# Designing a minibinder for a thioredoxin domain

The target is a thioredoxin domain-containing protein from Myxococcota, possibly a single domain of it: MIELVNAERARAQTDDRQLLVYVGASWCEPCQYFHDAVDGGSLDQVFPNLRLLEFDLDRDRDRLAAAGYSSQMIPLFVAPGPDGRAGPRRTEGGIKGPGAVDNLRPRLEALLAAARADQN

The starting binder has 65 residues: QLDRMMIRPEDALDAVLFGPGFEPEEVIAVLKEFGISFDKKLEKAKPKQSPERLEELERAYKKAQ

Here is the predicted structure of the unmutated complex.
């Protein structure tokens, strides 16, 4: 996992994008709303430089735990640290219903800003 | 292929795994971790890789058997 996170972060930097690790699941209602917004293109203008490396909470449980990306609350967004293990900047959980993406948006904006500041 | 926001591990592997930033042994280890066929990925990667890189990858694969 760590090797893949490091490689994809380097690739994202080459593409002028910022990488976060994303953890979701098919049974997660806020994750479904977020996926629909991503697929529909409605987040492209809000997050023009965001790139997400997507993992599944259930399928990837052991590799997530080994690299420090564990949480009981999804959707989970984590900024990777320099070694590809989870860094300190994260946001976890969401709300059910049609406000799910609006709840996530300001939290993701703050996370991305904090992670950029850490790089400088 | 596409510059999209959300990328699965398998798609990320297609984009970066066979690049010069990965040691051949790391490529094999990541493929094993995710249960991905070396032969399948190698066939997709062949047009983008040098003969020297392909030989390095094949050697690392044989050593890991």
């Amino acid at each position: 996992m760590i090797e893949l996170v490091n490689a994809e972060r380097a690739r994202a930097q080459t593409d002028d994008r910022q990488l976060l690790v994303y953890v979701g699941a098919s049974w997660c209602e806020p994750c479904q709303y977020f996926h629909d917004a991503v697929d529909g293109g409605s987040l492209d203008q809000v997050f023009p430089n965001l790139r997400l490396l997507e993992f599944d909470l259930d399928r990837d449980r052991d590799r997530l735990a080994a690299a420090g990306y564990s949480s009981q609350m999804i959707p989970l967004f984590v900024a990777p640290g320099p070694d590809g293990r989870a860094g300190p900047r994260r946001t976890e959980g969401g709300i059910k219903g049609p406000g799910a993406v609006d709840n996530l948006r300001p939290r993701l904006e703050a996370l991305l800003a904090a992670a950029r500041a850490d790089q400088n | 292929q596409l510059d999209r926001m959300m990328i699965r591990p398998e798609d990320a592997l297609d984009a970066v795994l066979f690049g010069p930033g990965f040691e051949p042994e790391e490529v094999i280890a990541v493929l094993k971790e995710f249960g991905i066929s070396f032969d399948k990925k190698l066939e997709k990667a062949k047009p983008k890789q040098s003969p020297e890189r392909l030989e390095e990858l094949e050697r690392a694969y044989k050593k890991a058997q």

The site combines an exposed target strand with nearby helices. Binder Met5 and Ile7 make backbone hydrogen bonds to that strand, while the binder's first two helices cover target Leu4, Ala7 and Phe55. All structures and binding effects described here are predicted, not measured.

Each candidate applies one or two swaps to the template, the best design so far. Swaps always refer to binder positions.

## The second helix and the strand region

The first candidate, V30R, is predicted to be harmful. Binder Val30 only grazes target Glu3. Arginine could in principle pair with that acid, but the candidate has no reliable pose, so no such gain can be seen.

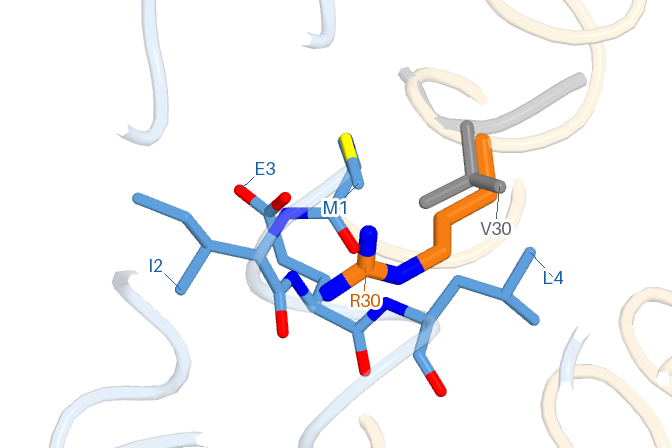
V30R laid onto the template's pose near target Glu3 and Leu4, with the old side chain gray, the new one orange and target residues blue. These views use one predicted model apiece and draw its polar contacts as dashes; a bond that most other predictions lack is treated as absent in the text.

R4F with F34Y ranks worse. Binder Arg4 only skims target Arg51, whereas binder Phe34 rests against target Leu4, Phe55 and Arg63. The swaps remove a charge and add a hydroxyl beside a largely oily patch. The pose becomes uncertain, and either could be responsible.

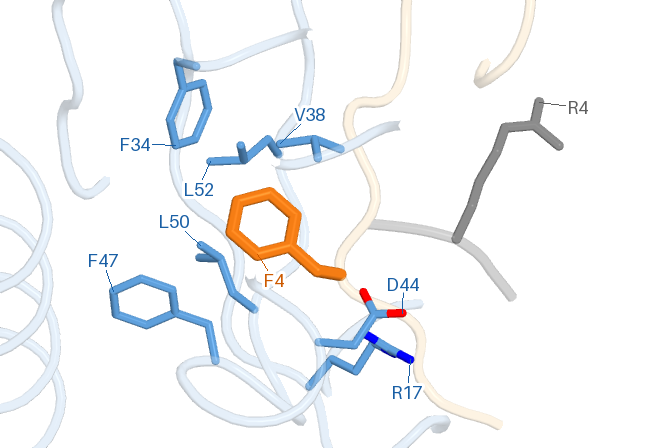
R4F laid onto the template's pose, with target Arg17, Phe47 and Leu52.

M6S is predicted to be neutral. Binder Met6 lies against target Tyr22, Phe34, His35, Val38, Leu52 and Glu54. Serine gives up that packing for a hydrogen bond to target Glu54, while binder Met5 picks up target Phe47. Such gains may offset the loss. The template keeps methionine.

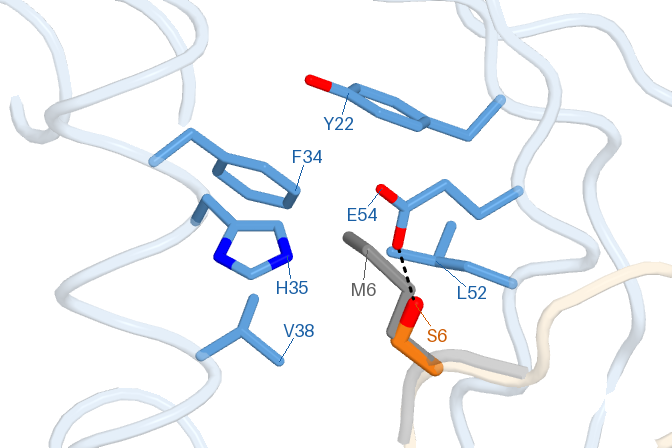
M6S beside target Tyr22, Phe34, His35 and Glu54.

E33S is predicted to be harmless, though no improvement, and is not retained. Binder Glu33 forms a salt bridge with target Arg63 and a hydrogen bond to the target Met1 backbone, but sits near the like-charged target Glu3. Serine still hydrogen-bonds to Arg63, so shedding repulsion may balance the lost attraction.

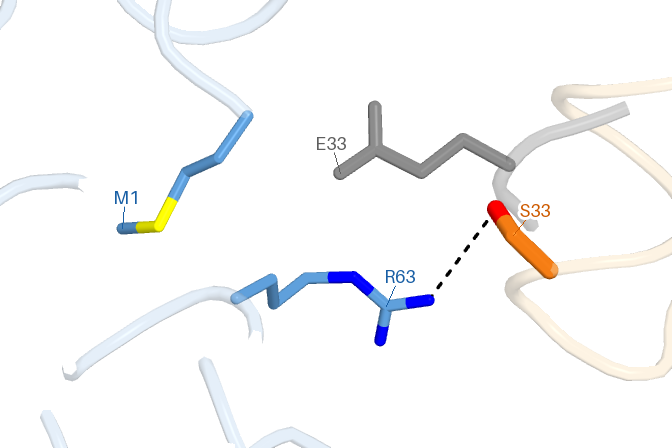
E33S with target Met1 and Arg63.

D3N plus I7T is computed to be unfavorable. Binder Asp3 forms salt bridges with target Arg17 and Arg51, which uncharged asparagine cannot do. Binder Ile7 leans on target Arg51, and threonine offers less nonpolar surface. Either change might explain why the candidate cannot be placed with confidence.

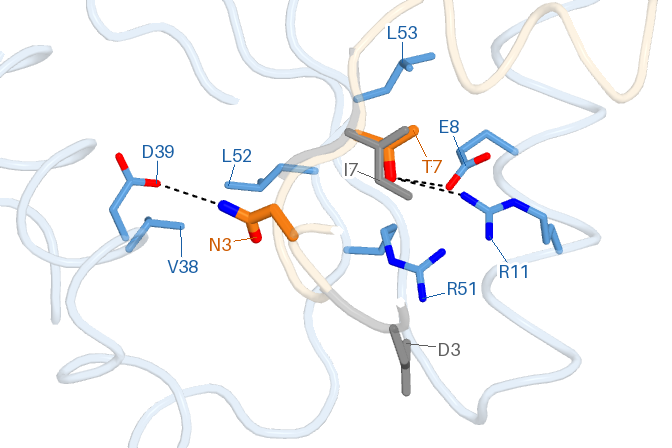
I7T and D3N, shown with target Arg51, Leu52 and Leu53.

The candidate carrying M5L and I7R is inferior by the score, and its pose is doubtful. Binder Met5 nestles among target Val38, Leu43, Leu50 and Leu52, where branched leucine may fit differently. Arginine at binder position 7 could repel target Arg51. Both swaps also affect residues that pair with the target strand.

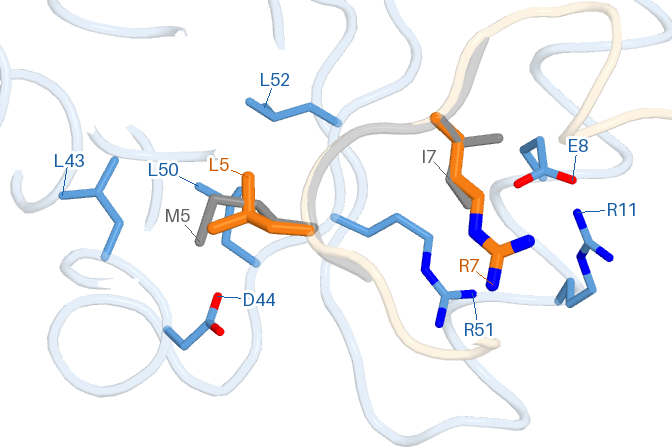
M5L and I7R, with target Leu43, Leu50, Arg51 and Leu52.

## Nonpolar contacts around target Leu4

L13R with F22E is predicted to be deleterious. Binder Leu13 touches target Leu4, and binder Phe22 covers target Glu3 and Ala7. Both become charged, plausibly costing hydrophobic contact and bringing an acid near Glu3, although no dependable pose confirms this.

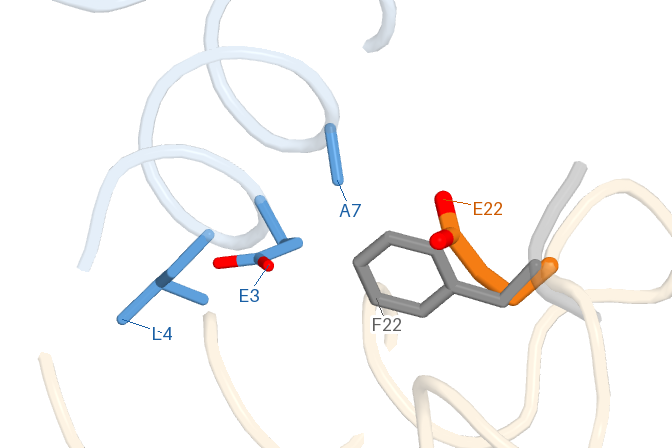
F22E laid onto the template's pose beside target Glu3, Leu4 and Ala7.

Combining V16T and F34V ranks worse, with no clear docking arrangement. Threonine adds a hydroxyl where binder Val16 meets target Ala7 and Arg11. Valine at binder position 34 is probably too short to reach what phenylalanine does, including target Arg63.

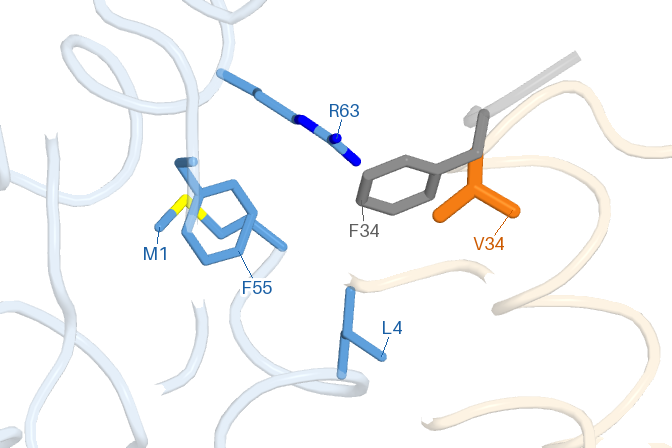
F34V with target Leu4, Phe55 and Arg63.

M5R together with P9L is predicted to be harmful. Arginine brings a charge to the oily cluster that holds binder Met5, while leucine replaces the binder proline next to target Phe55. Burying a charge is usually costly, making M5R a reasonable suspect, but the uncertain pose cannot settle it.

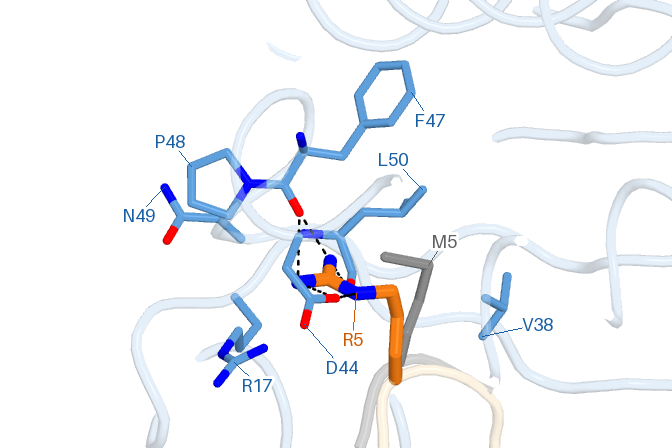
M5R with target Val38, Phe47 and Leu50.

A12R and F22W together are computed to be unfavorable. Binder Ala12 lightly brushes target Leu4, Glu8 and Leu53, and binder Phe22 already lies against the target's first helix. Both replacements are bulkier and may crowd the interface, though the candidate's placement is unresolved.

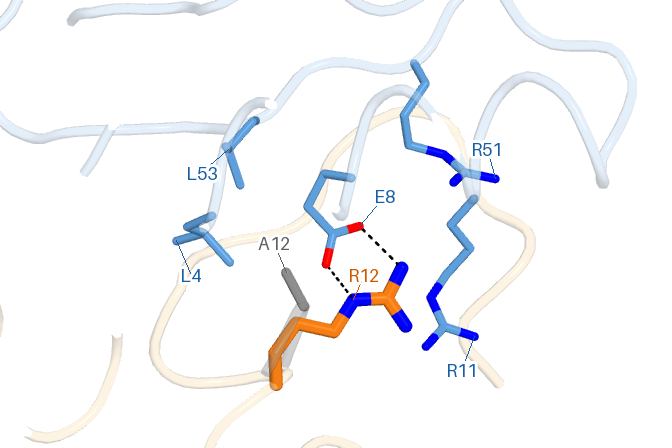
A12R with target Leu4, Glu8 and Leu53.

L13M paired with F34V is inferior by the score and lacks a trustworthy pose. Both original binder residues contact target Leu4, so a more flexible chain and a shorter one could loosen the same patch. F34V has now appeared in two lower-ranked candidates, but never alone.

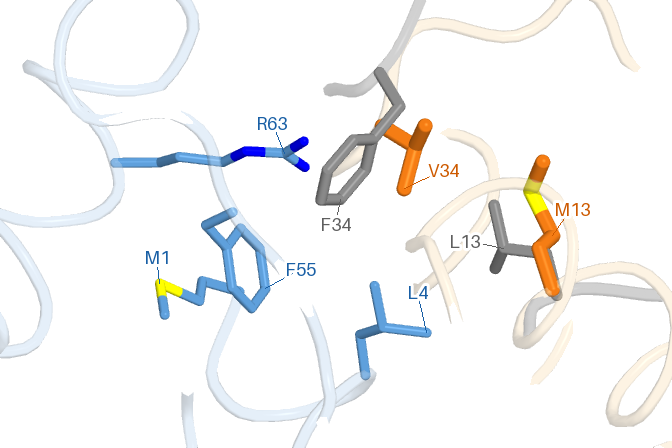
F34V and L13M, with target Leu4, Phe55 and Arg63.

## Around target Arg63

F18Y with F34E is predicted to be beneficial, and this candidate becomes the template. Binder position 18 makes no lasting target contact with either side chain. Binder Glu34 trades the ring's packing for a salt bridge with target Arg63, which binder Glu33 releases, and binder Val30 settles against target Glu3. Charge pairing may offer what tyrosine and valine could not, although F18Y may also contribute.

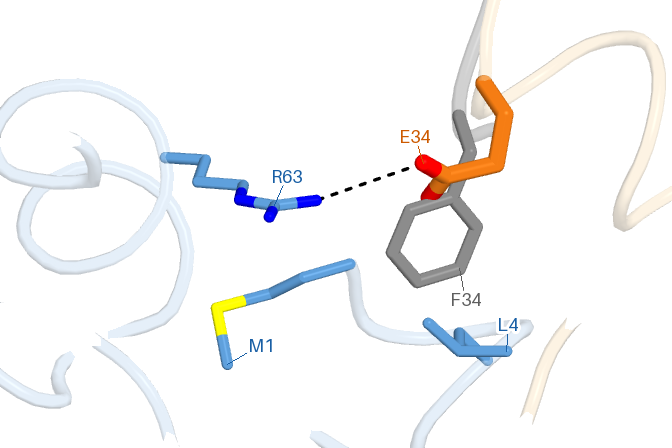
F34E near target Leu4 and Arg63, with the old binder laid onto the new pose.

R8D plus E34I is predicted to be strongly deleterious, leaving no credible pose. Isoleucine cannot keep the new salt bridge to target Arg63. Binder Arg8 only just reaches target Leu53 and Glu54, but aspartate there could repel Glu54. Both changes plausibly spoil the charge match.

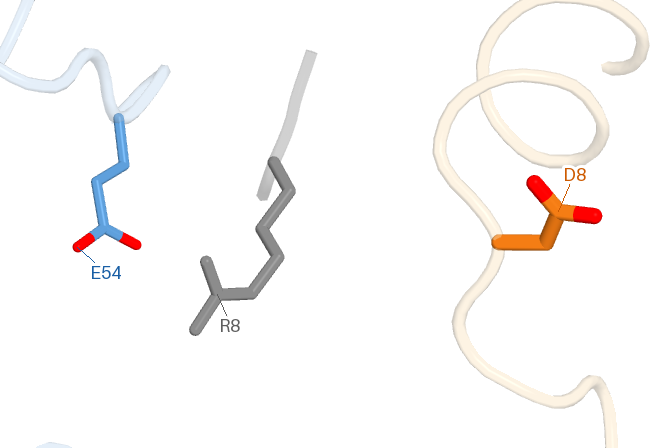
R8D laid onto the template's pose beside target Glu54.

P9L with D39E is predicted to be helpful, and both swaps join the template. Binder Pro9 rests on target Glu54 and Phe55. Leucine keeps the Phe55 contact, reaches target Arg63 and makes a backbone hydrogen bond with Glu54. Proline lacks the amide hydrogen to donate such a bond, so leucine may extend the strand pairing. Binder position 39 stays out of the interface, but its effect is not isolated. The earlier loss with P9L now points more toward M5R, though the template has changed since.

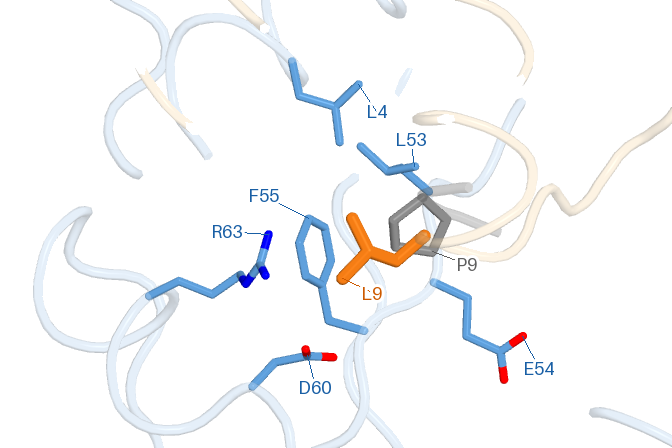
P9L with target Glu54, Phe55 and Arg63.

## The strand and the interface rim

I7W with P20Y ranks far worse. In this template, binder Ile7 pairs with target Leu52 and Glu54 and touches target Leu53, while binder Pro20 hardly meets target Arg11. Tryptophan may overfill the space beside the strand, and losing proline may relax a binder loop. No reliable pose distinguishes these explanations.

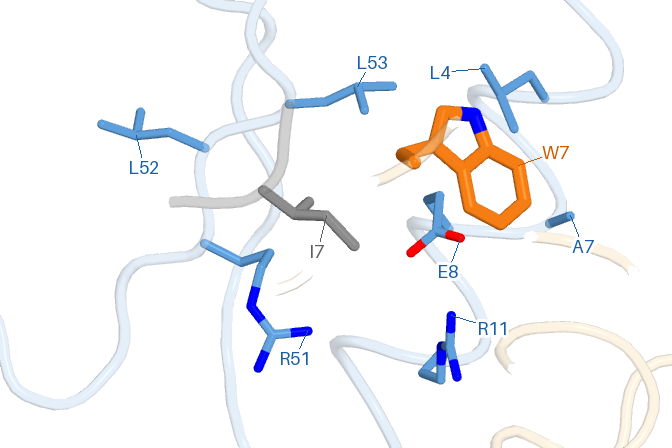
I7W laid onto the template's pose near target Arg51, Leu52 and Leu53.

Q1V and A29E together are computed to be highly unfavorable. Binder Gln1 hydrogen-bonds to target Arg11, and binder Ala29 sits against target Glu3. Neither replacement keeps a stable contact, and binder Met5 and Ala12 lose target Phe47 and Glu8, respectively. Valine's side chain cannot hydrogen-bond, and the new glutamate may be repelled by Glu3.

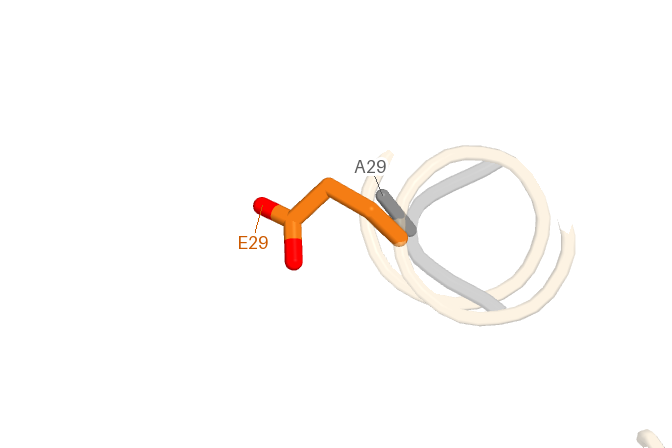
A29E, with the old binder laid onto the new pose and no target residue close enough to draw.

A12K with L13F is greatly inferior by the score. Binder Ala12 now fits against target Leu4 and Glu8, with binder Leu13 also on Leu4. Lysine might pair with Glu8, but no convincing pose emerges. As with A12R, added bulk is a possible cause, and the phenylalanine ring could compound it.

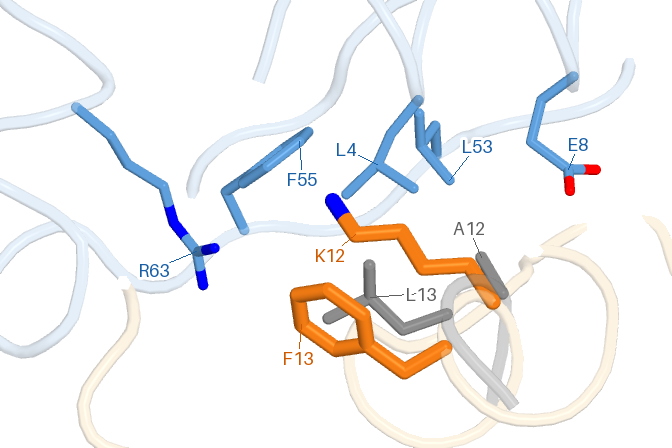
A12K and L13F, with target Leu4, Glu8 and Phe55.

D3K plus F22R is predicted to be harmful. Binder Lys3 forms a salt bridge with target Asp15 in place of aspartate's bridges to target Arg17 and Arg51. Binder Arg22 pairs with target Glu8, but loses the ring's contact with target Ala7 and lies close to the like-charged target Arg11. The new salt bridges apparently do not repay what is lost.

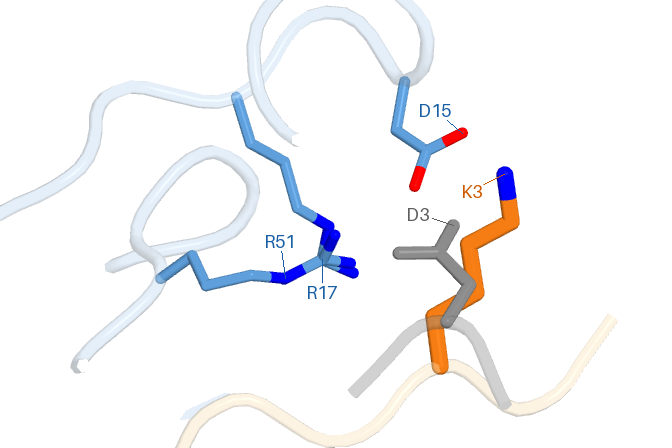
D3K with target Asp15, Arg17 and Arg51.

K41F ranks better and is carried forward. Binder position 41, in the third helix, has no persistent target contact before or after. Elsewhere, binder Val16 gains contact with target Ala7, and binder Ile7 shifts from target Leu53 to Arg51. These small changes do not clearly explain the gain, which may arise within the binder's own fold.

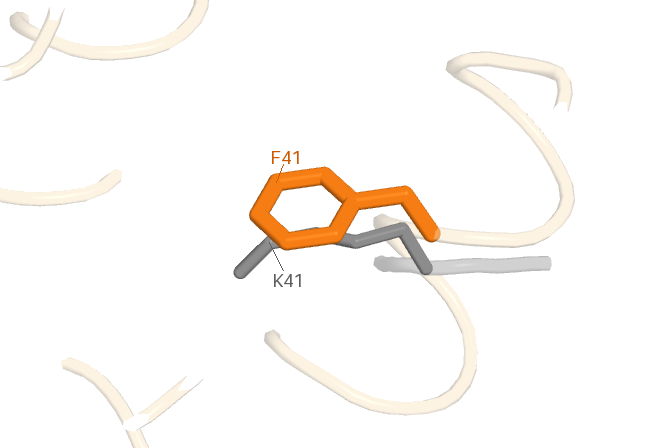
K41F, with no target residue close enough to draw.

## The interface as a whole

The best design carries P9L, F18Y, F34E, D39E and K41F. It ranks far better than the starting binder, and its interface is predicted with confidence.

Its sequence is: QLDRMMIRLEDALDAVLYGPGFEPEEVIAVLKEEGISFEKFLEKAKPKQSPERLEELERAYKKAQ

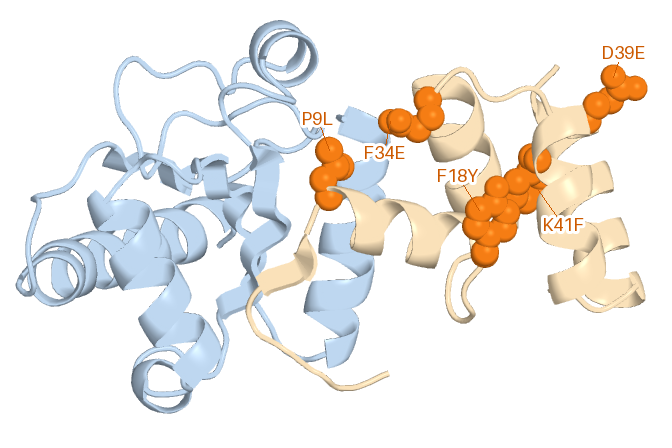
The final complex, with the target pale blue, the binder pale orange and side chains that differ from the start as orange spheres.

The predictions favor a binder that pairs its backbone with target Leu52 and Glu54 through positions 5, 7 and 9. They favor methionine at binder position 5 for the oily cluster around target Val38 and Leu50, isoleucine at 7, and leucine at 9 against target Phe55. Binder position 6 accepts serine as well as methionine.

Over target Leu4 and Ala7, the preferred binder surface is nonpolar: small Ala12, aliphatic Leu13 and Val16, and aromatic Phe22. Around it, binder acids meet target arginines, with Asp3 facing Arg17 and Arg51, Glu10 facing Arg59, and Glu34 facing Arg63. Binder Glu33 hydrogen-bonds to the backbone at the target's N-terminus, although serine was tolerated there in the starting design.

The predictions discourage extra bulk at binder positions 7 and 12, charges at 5, 13, 22, 29 and 30, and loss of the acids at 3 and 34. Most of these warnings come from paired swaps, often with uncertain poses, so they are leads to test individually.